Substitutions in a minibinder against an SMI1/KNR4 family protein

The target is an SMI1/KNR4 family protein from Gammaproteobacteria.

Target sequence: MKNIIQLWEDGLLPIKDAIYFSNGKSFLCKIVPYPTPCIEKNGDFDFSAFYEENKDEVTDIDKFREVKLANNCYCCIGEGSYGSEGFIAYLDGNKKLVWVLYSEESNPFINVSEYMADIIIVESSSNIRLRININNPVDLELAL

Starting binder sequence: MSEKQERREELLKRRLKKLERRKKDLKDYAELVKKSGDKGLEDLKGMAFHLNDFMQRFEKKKNQ

The predicted pose of the binder on its target:
Amino acid sequence: MKNIIQLWEDGLLPIKDAIYFSNGKSFLCKIVPYPTPCIEKNGDFDFSAFYEENKDEVTDIDKFREVKLANNCYCCIGEGSYGSEGFIAYLDGNKKLVWVLYSEESNPFINVSEYMADIIIVESSSNIRLRININNPVDLELAL
Amino acid sequence: MSEKQERREELLKRRLKKLERRKKDLKDYAELVKKSGDKGLEDLKGMAFHLNDFMQRFEKKKNQ
């Protein structure tokens, strides 16, 4: 049975819209790109149970950018296998996964910048913009 | 062929079905916007841009 860290190290992510933490907790979080972009947050879910029933539901990722943040940790962004997927990963100072957001329909994430201490702005290829507190990513919001 | 290749082909089929559904959604929304004001037109432009971007990237990934 693989956990999210093992999937990430294998260049894979589950095809299920969520934020996955390295401690095994996961929170349902769906970026809806149209008609009016929004974010749907639907609470905790059991990643282990999902993966046991859905082992084929993984995507290969391509990393586009990795930036070093002011706190000496890293943010890595990119896409999945099929053009609509995006991911945002926060890595510690040793580049080990802290959390990763997977989105099935955001399109790829292509830009990231540090807006202020602990706040990043991430933009998809179709101009969906997210504001994320790296210490509390579940509170992410669309940005203007 | 390998199990990995079969999994990839199945996921591609599901993505194609999704894309066709999204194309239909775009058509349906365009009909609705003909009755709407500027806000509906803005949403339609955003949806079309998003879907055109997805289609372009899907074709690139398919050809890799």

All structures and effects on binding described here come from computation rather than measurement.

Problem. The starting binder serves as the template, meaning the best design so far. Its Leu11, in the first helix, rests against target Ile15 and Tyr82. Is Leu11 to Asn likely to strengthen binding?

Solution. No, it is predicted to be neutral, and the template stays. Asn11 keeps the Tyr82 contact and hydrogen bonds to the backbone of target Val58. Binder Arg7 loses its own bond to that backbone, so the changes may cancel.

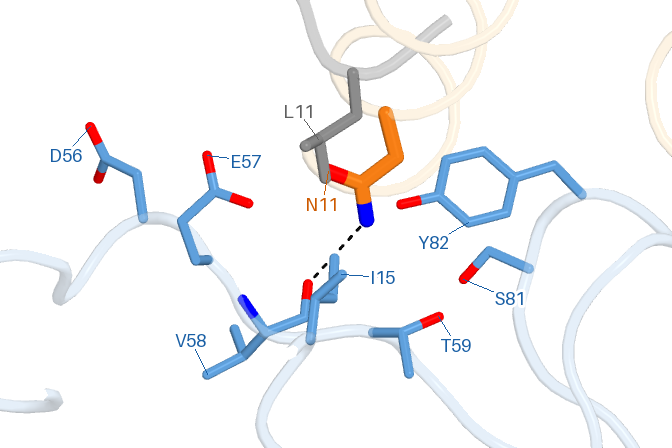
Leu11 to Asn near target Ile15, Val58 and Tyr82, with the old side chain gray, the new one orange and target residues blue. In every panel, a dashed line is a polar contact in that particular model; some don't hold up in repeat predictions, and the text doesn't count them.

Problem. A candidate combines Arg15 to Thr, Arg22 to Met and Arg57 to His. Arg15 forms salt bridges with target Glu85 and Glu104, Arg22 engages target Tyr34 and Glu105, and Arg57, in the second helix, hydrogen bonds to target Ser125. Describe its binding compared with the template.

Solution. It is predicted to bind far more weakly and is dropped. No reliable pose emerges. Removing so much positive charge from a face that meets glutamates may contribute, but no single substitution can be blamed.

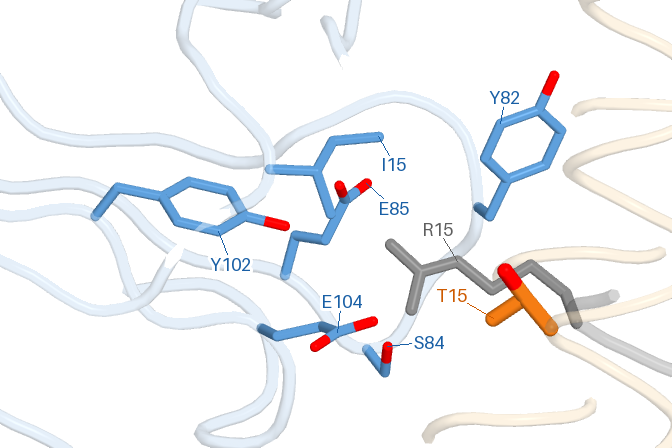
Arg15 to Thr, laid onto the template's pose, near target Tyr82, Glu85 and Glu104.

Problem. Leu11 to Arg puts a charged side chain where leucine touches target Ile15 and Tyr82. What is the net effect on binding?

Solution. Essentially none is predicted, so Leu11 stays. Like asparagine, Arg11 bonds to the backbone of target Val58 while binder Arg7 lets go, apparently an even trade.

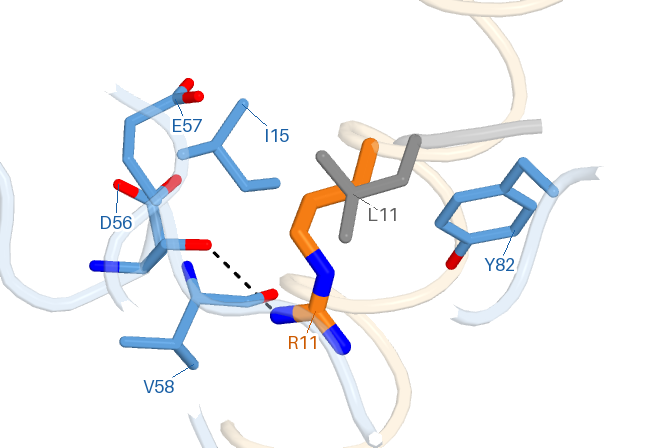
Leu11 to Arg beside target Ile15, Val58 and Tyr82.

Problem. Binder Arg7 contacts target Asp56 and Val58, Asp53 hydrogen bonds to target Asn107 and Ser125, and Lys61 pairs with target Asp62 and Glu79. In which direction do Arg7 to Phe, Asp53 to Asn and Lys61 to Gly together push binding?

Solution. Steeply downward in the prediction, and the template stands. The pose is uncertain. Glycine cannot make lysine's salt bridges and tends to loosen helices, which may explain part of the loss.

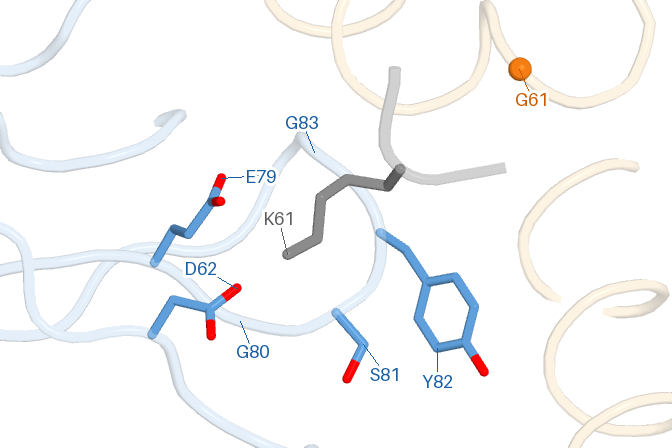
Lys61 to Gly, laid onto the template's pose, near target Asp62, Glu79 and Tyr82.

Problem. Binder Tyr29 lies against target Pro35, while Met47 and Leu51 lie against target Tyr34 in the same loop. Are Tyr29 to Val, Met47 to Phe and Leu51 to Phe together likely to strengthen binding?

Solution. No, they are predicted to weaken it greatly and are discarded. The binder cannot be placed with confidence. All the new side chains are hydrophobic, so their shapes may be the trouble, either against this loop or between the helices.

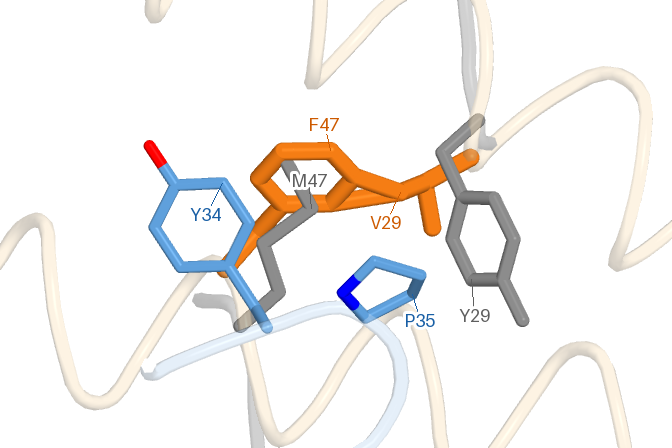
Met47 to Phe and Tyr29 to Val, laid onto the template's pose, beside target Tyr34 and Pro35.

Problem. Phe49, in the second helix, leans on target Ser126. Describe how the Phe49 to Met candidate binds compared with the template.

Solution. It is expected to bind more weakly, so Phe49 stays. A flexible chain replaces a rigid ring, but without a dependable pose the contacts cannot explain the loss.

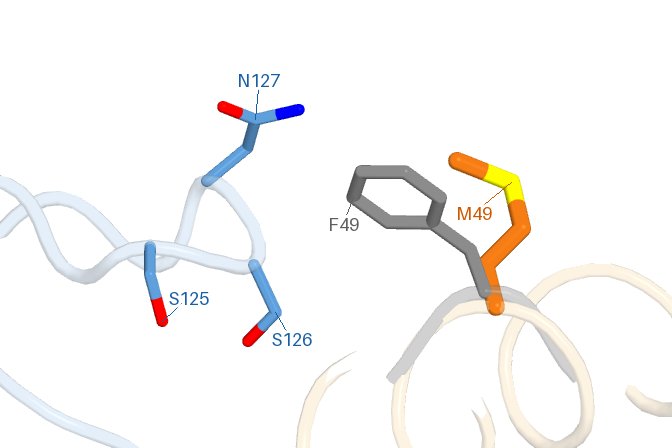
Phe49 to Met near target Ser125, Ser126 and Asn127.

Problem. A candidate joins Leu11 to Asn, Asp43 to Ala and Arg57 to Ser. Leu11 touches target Ile15 and Tyr82, Asp43 meets target Pro35 and Thr36, and Arg57 reaches target Gly83, Pro108 and Ser125. What is the net effect?

Solution. A net loss in binding is predicted, with no trustworthy pose, and the template is unchanged. Asn11 alone is neutral, which points to the other substitutions or to the combination.

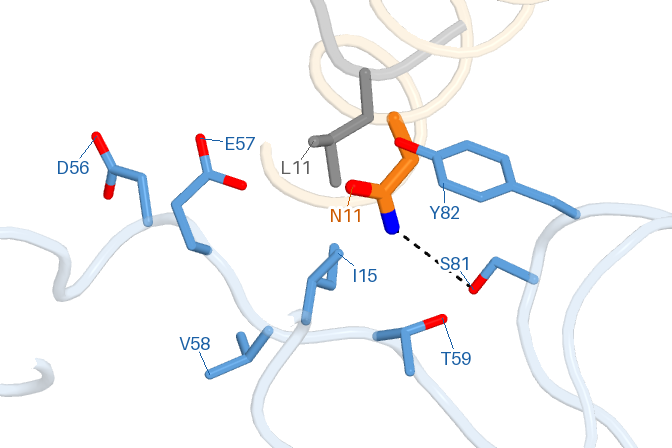
Leu11 to Asn among target Ile15, Val58 and Tyr82.

Problem. Arg7, early in the first helix, touches target Asp56 and bonds to the backbone of target Val58. In which direction does Arg7 to Val push binding?

Solution. Predicted binding stays put, as does the template. Val7 still touches Asp56 but loses the hydrogen bond, which suggests that bond is dispensable here.

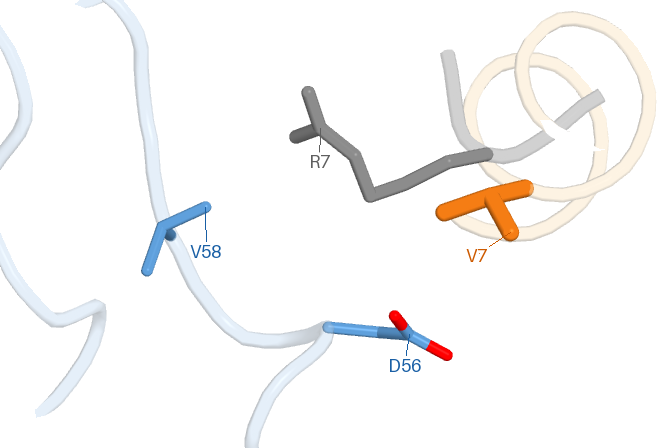
Arg7 to Val beside target Asp56 and Val58.

Problem. Binder Glu10 and Leu16, in the first helix, have no lasting target contact, while Asp43 touches target Pro35 and hydrogen bonds to target Thr36. Are Glu10 to Arg, Leu16 to Glu and Asp43 to Ala together likely to strengthen binding?

Solution. Yes, a large gain is predicted, and this candidate becomes the template. Arg10 rests on target Asp56 and bonds to its backbone, Glu16 stays out of contact, and Ala43 keeps only Pro35. Binder Arg8 also reaches target Tyr82, and Arg14 pairs with target Glu104. Swapping a negative charge for a positive one beside an acidic loop plausibly helps, though the credit cannot be divided.

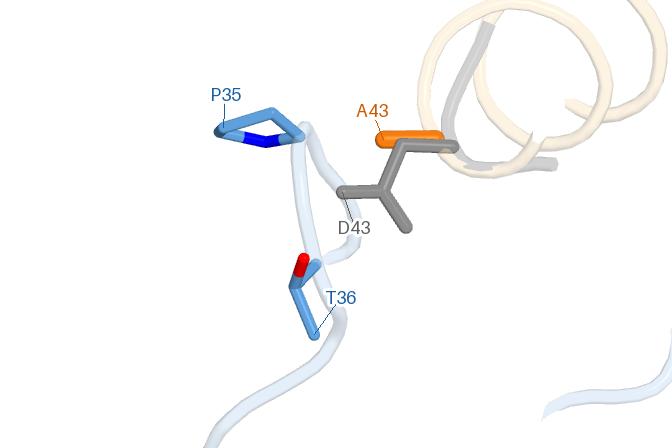
Asp43 to Ala beside target Pro35 and Thr36.

Problem. In the new template, Leu11 touches target Thr59 and Tyr82. Describe how the Leu11 to Asn candidate binds by comparison.

Solution. It is predicted to bind more tightly and becomes the template. Asn11 again touches Tyr82 and bonds to the backbone of target Val58. Binder Arg7 has already given up that backbone, so the bond may now be an addition where earlier it was a trade.

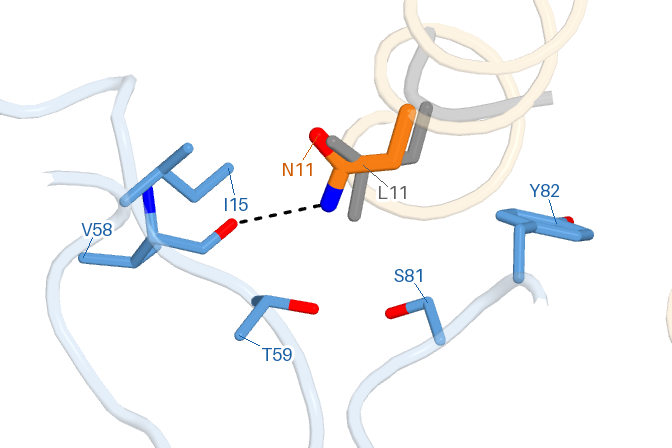
Leu11 to Asn near target Val58, Thr59 and Tyr82.

Problem. Binder Arg15 now lies against target Tyr82, hydrogen bonds to target Ser84, and holds target Glu104 by both backbone and side chain. What is the net effect of Arg15 to Ala?

Solution. A net gain in binding is predicted, and Ala15 is carried forward. It keeps the Tyr82 contact, while binder Lys18 takes over the bonds to Ser84 and the Glu104 backbone. The small side chain probably gives its neighbor room to do that job.

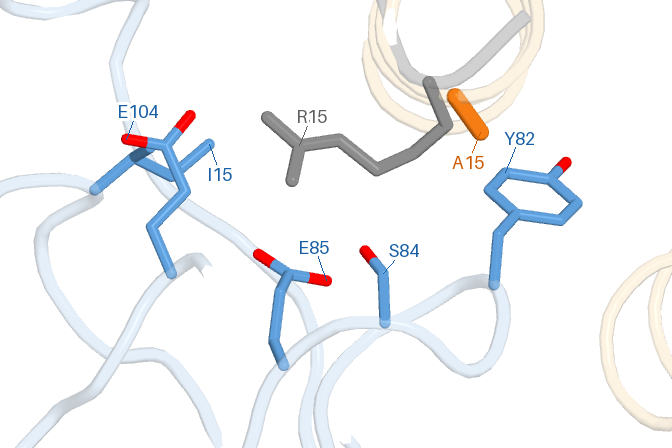
Arg15 to Ala near target Tyr82, Ser84 and Glu104.

Problem. Binder Arg10 forms a salt bridge with target Asp56, and Ala15 and Phe58 both touch target Tyr82. In which direction do Arg10 to Lys, Ala15 to Arg and Phe58 to Asn push binding?

Solution. Sharply downward, by prediction, so none is kept. Lys10 preserves the salt bridge, Arg15 pairs with target Glu85, and Asn58 touches Tyr82 and bonds to the backbone of target Gly83, but binder Arg8 loses Tyr82. Restored bulk at position 15 and the missing ring at 58 may spoil the fit around that tyrosine.

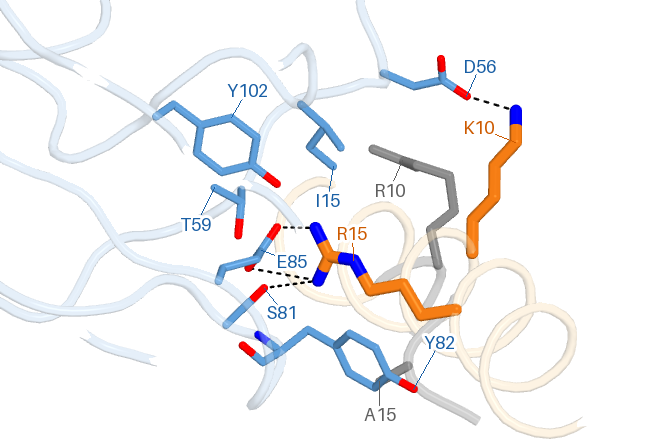
Ala15 to Arg and Arg10 to Lys near target Asp56, Tyr82 and Glu85.

Problem. Binder Arg10 pairs with target Asp56, Asp25 hydrogen bonds to target Tyr34, and Phe49 touches target Ser126. Are Arg10 to Trp, Asp25 to Ile and Phe49 to Val together likely to strengthen binding?

Solution. No, the prediction is neutral, and the template stays. Trp10 settles against target Ile15 and Glu57, Ile25 rests on Tyr34, and Val49 only grazes Ser126. New nonpolar contact may offset the lost polar bonds.

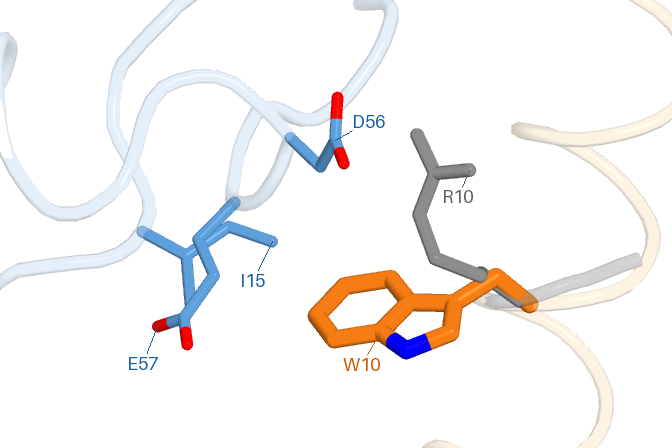
Arg10 to Trp beside target Ile15, Asp56 and Glu57.

Problem. Binder Arg22 lies on target Tyr34, pairs with target Glu105 and hydrogen bonds to target Asn107. Describe how the Arg22 to Tyr candidate binds compared with the template.

Solution. It is predicted to bind about equally well and is not adopted. Tyr22 lies against Tyr34 and Glu105 and hydrogen bonds to the latter, which seems to make up for the missing charge.

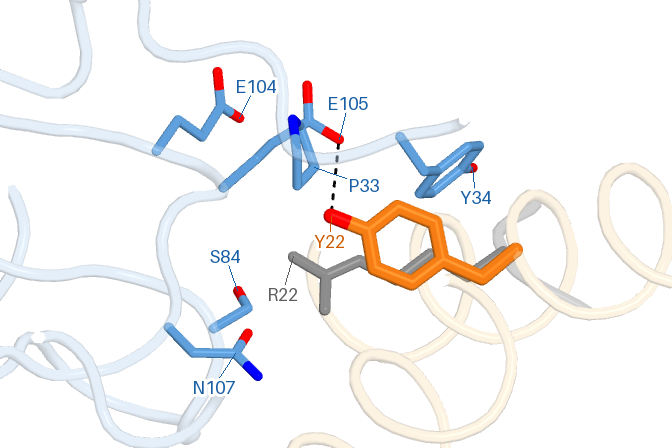
Arg22 to Tyr near target Tyr34, Glu105 and Asn107.

Problem. A candidate carries Arg7 to Tyr, His50 to Arg and Asp53 to Arg. Arg7 now pairs with target Asp60. His50 nestles among target Pro33, Tyr34 and Ser106, bonding to target Asn107, Ser126 and the Glu105 backbone, and Asp53 bonds to target Asn107 and Ser125. What is the net effect?

Solution. A large net loss in binding is predicted, and the candidate is dropped. The binder takes a different pose, with Tyr7 in the former site of His50, Arg50 at target Asp60 and Arg53 at target Asp56. Arginine may not fit the histidine's snug site, although that substitution is not tested alone.

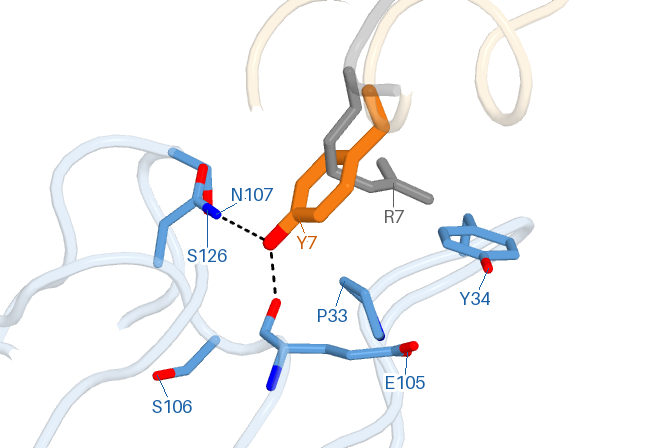
Arg7 to Tyr, with the old binder laid onto the new pose, near target Tyr34, Glu105 and Asn107.

Problem. Asp53 to Leu replaces a second-helix side chain that hydrogen bonds to target Asn107 and Ser125. In which direction does it push binding?

Solution. In neither, according to the prediction, so Asp53 stays. Leu53 still touches Ser125, and binder Arg57 finds a salt bridge with target Glu79, perhaps compensating for the lost bonds.

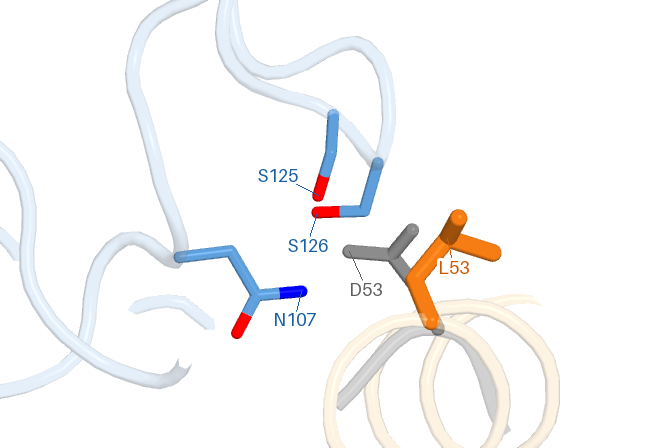
Asp53 to Leu beside target Asn107, Ser125 and Ser126.

Problem. Binder Leu12 touches target Tyr82, whereas Glu6 in the first helix and Asp38 in the binder's loop have no persistent target contact. Are Glu6 to Lys, Leu12 to Lys and Asp38 to Gly together likely to strengthen binding?

Solution. No, they are computed to be neutral, and the template holds. Lys12 still lies on Tyr82, probably through its hydrocarbon stem, while Lys6 and Gly38 stay clear. Extra positive charge without an acidic partner appears to add little.

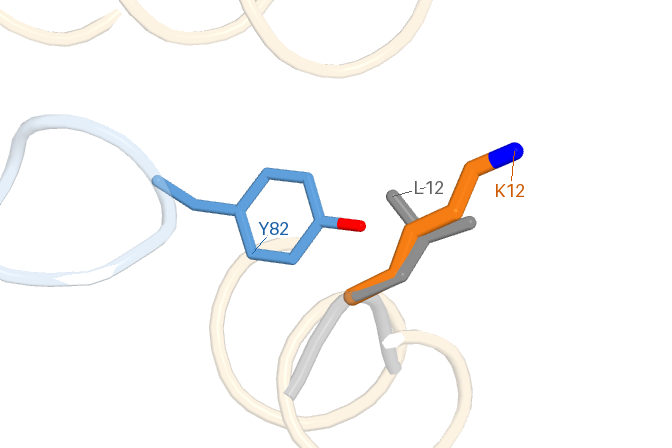
Leu12 to Lys beside target Tyr82.

Problem. Binder Ala15 touches target Tyr82, Arg22 engages target Tyr34, Glu105 and Asn107, and Phe54 covers target Gly83 and Ser84. Describe how a candidate with Ala15 to Ser, Arg22 to Trp and Phe54 to Val binds compared with the template.

Solution. It is predicted to bind more weakly and is set aside. Ser15 and Val54 keep the same partners, and Trp22 bonds to Tyr34 but cannot form the Glu105 salt bridge. Tyrosine at 22 manages without that bridge, so tryptophan's bulk, valine's smaller surface or serine's polarity are likelier causes.

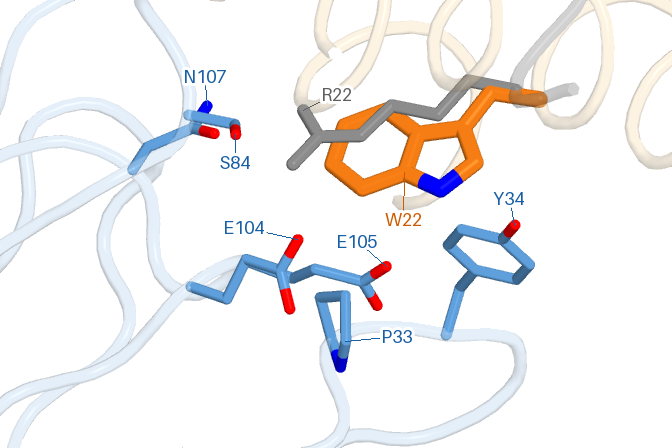
Arg22 to Trp near target Tyr34, Ser84 and Glu105.

The best design overall carries Glu10 to Arg, Leu11 to Asn, Arg15 to Ala, Leu16 to Glu and Asp43 to Ala. It is predicted to bind far better than the start, with a confidently modelled interface.

Final binder sequence: MSEKQERRERNLKRAEKKLERRKKDLKDYAELVKKSGDKGLEALKGMAFHLNDFMQRFEKKKNQ

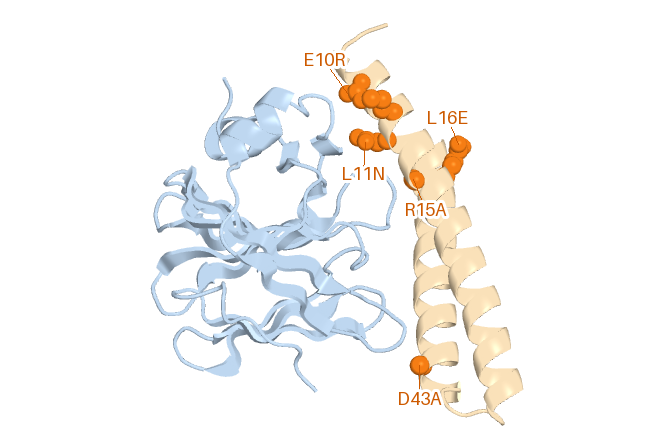
The final complex, with the target pale blue, the binder pale orange and side chains that differ from the start as orange spheres.

The predictions favor a binder that surrounds target Tyr82 and Tyr34 and meets the nearby acidic residues with well-placed positive charges. Around Tyr82, they favor a small Ala15, an Asn11 that also bonds to the target's Val58 backbone, and keeping aromatic Phe58, with Phe54 on the adjoining loop residues. At target Tyr34 and Pro35, they favor arginine or tyrosine at binder position 22, alongside the nonpolar surfaces of Tyr29, Ala43 and Met47. Binder Arg10, Arg14, Lys18 and Lys61 supply salt bridges, and His50 appears to anchor the second helix at target Asn107 and Ser126.

Binder positions 7, 12 and 53 tolerate some change. The predictions disfavor arginine at 15 and methionine at 49. They also disfavor combinations that replace His50, Phe54, Arg57, Phe58 or Lys61, or that reshape positions 29, 47 and 51 together, although the individual costs within those combinations remain unknown.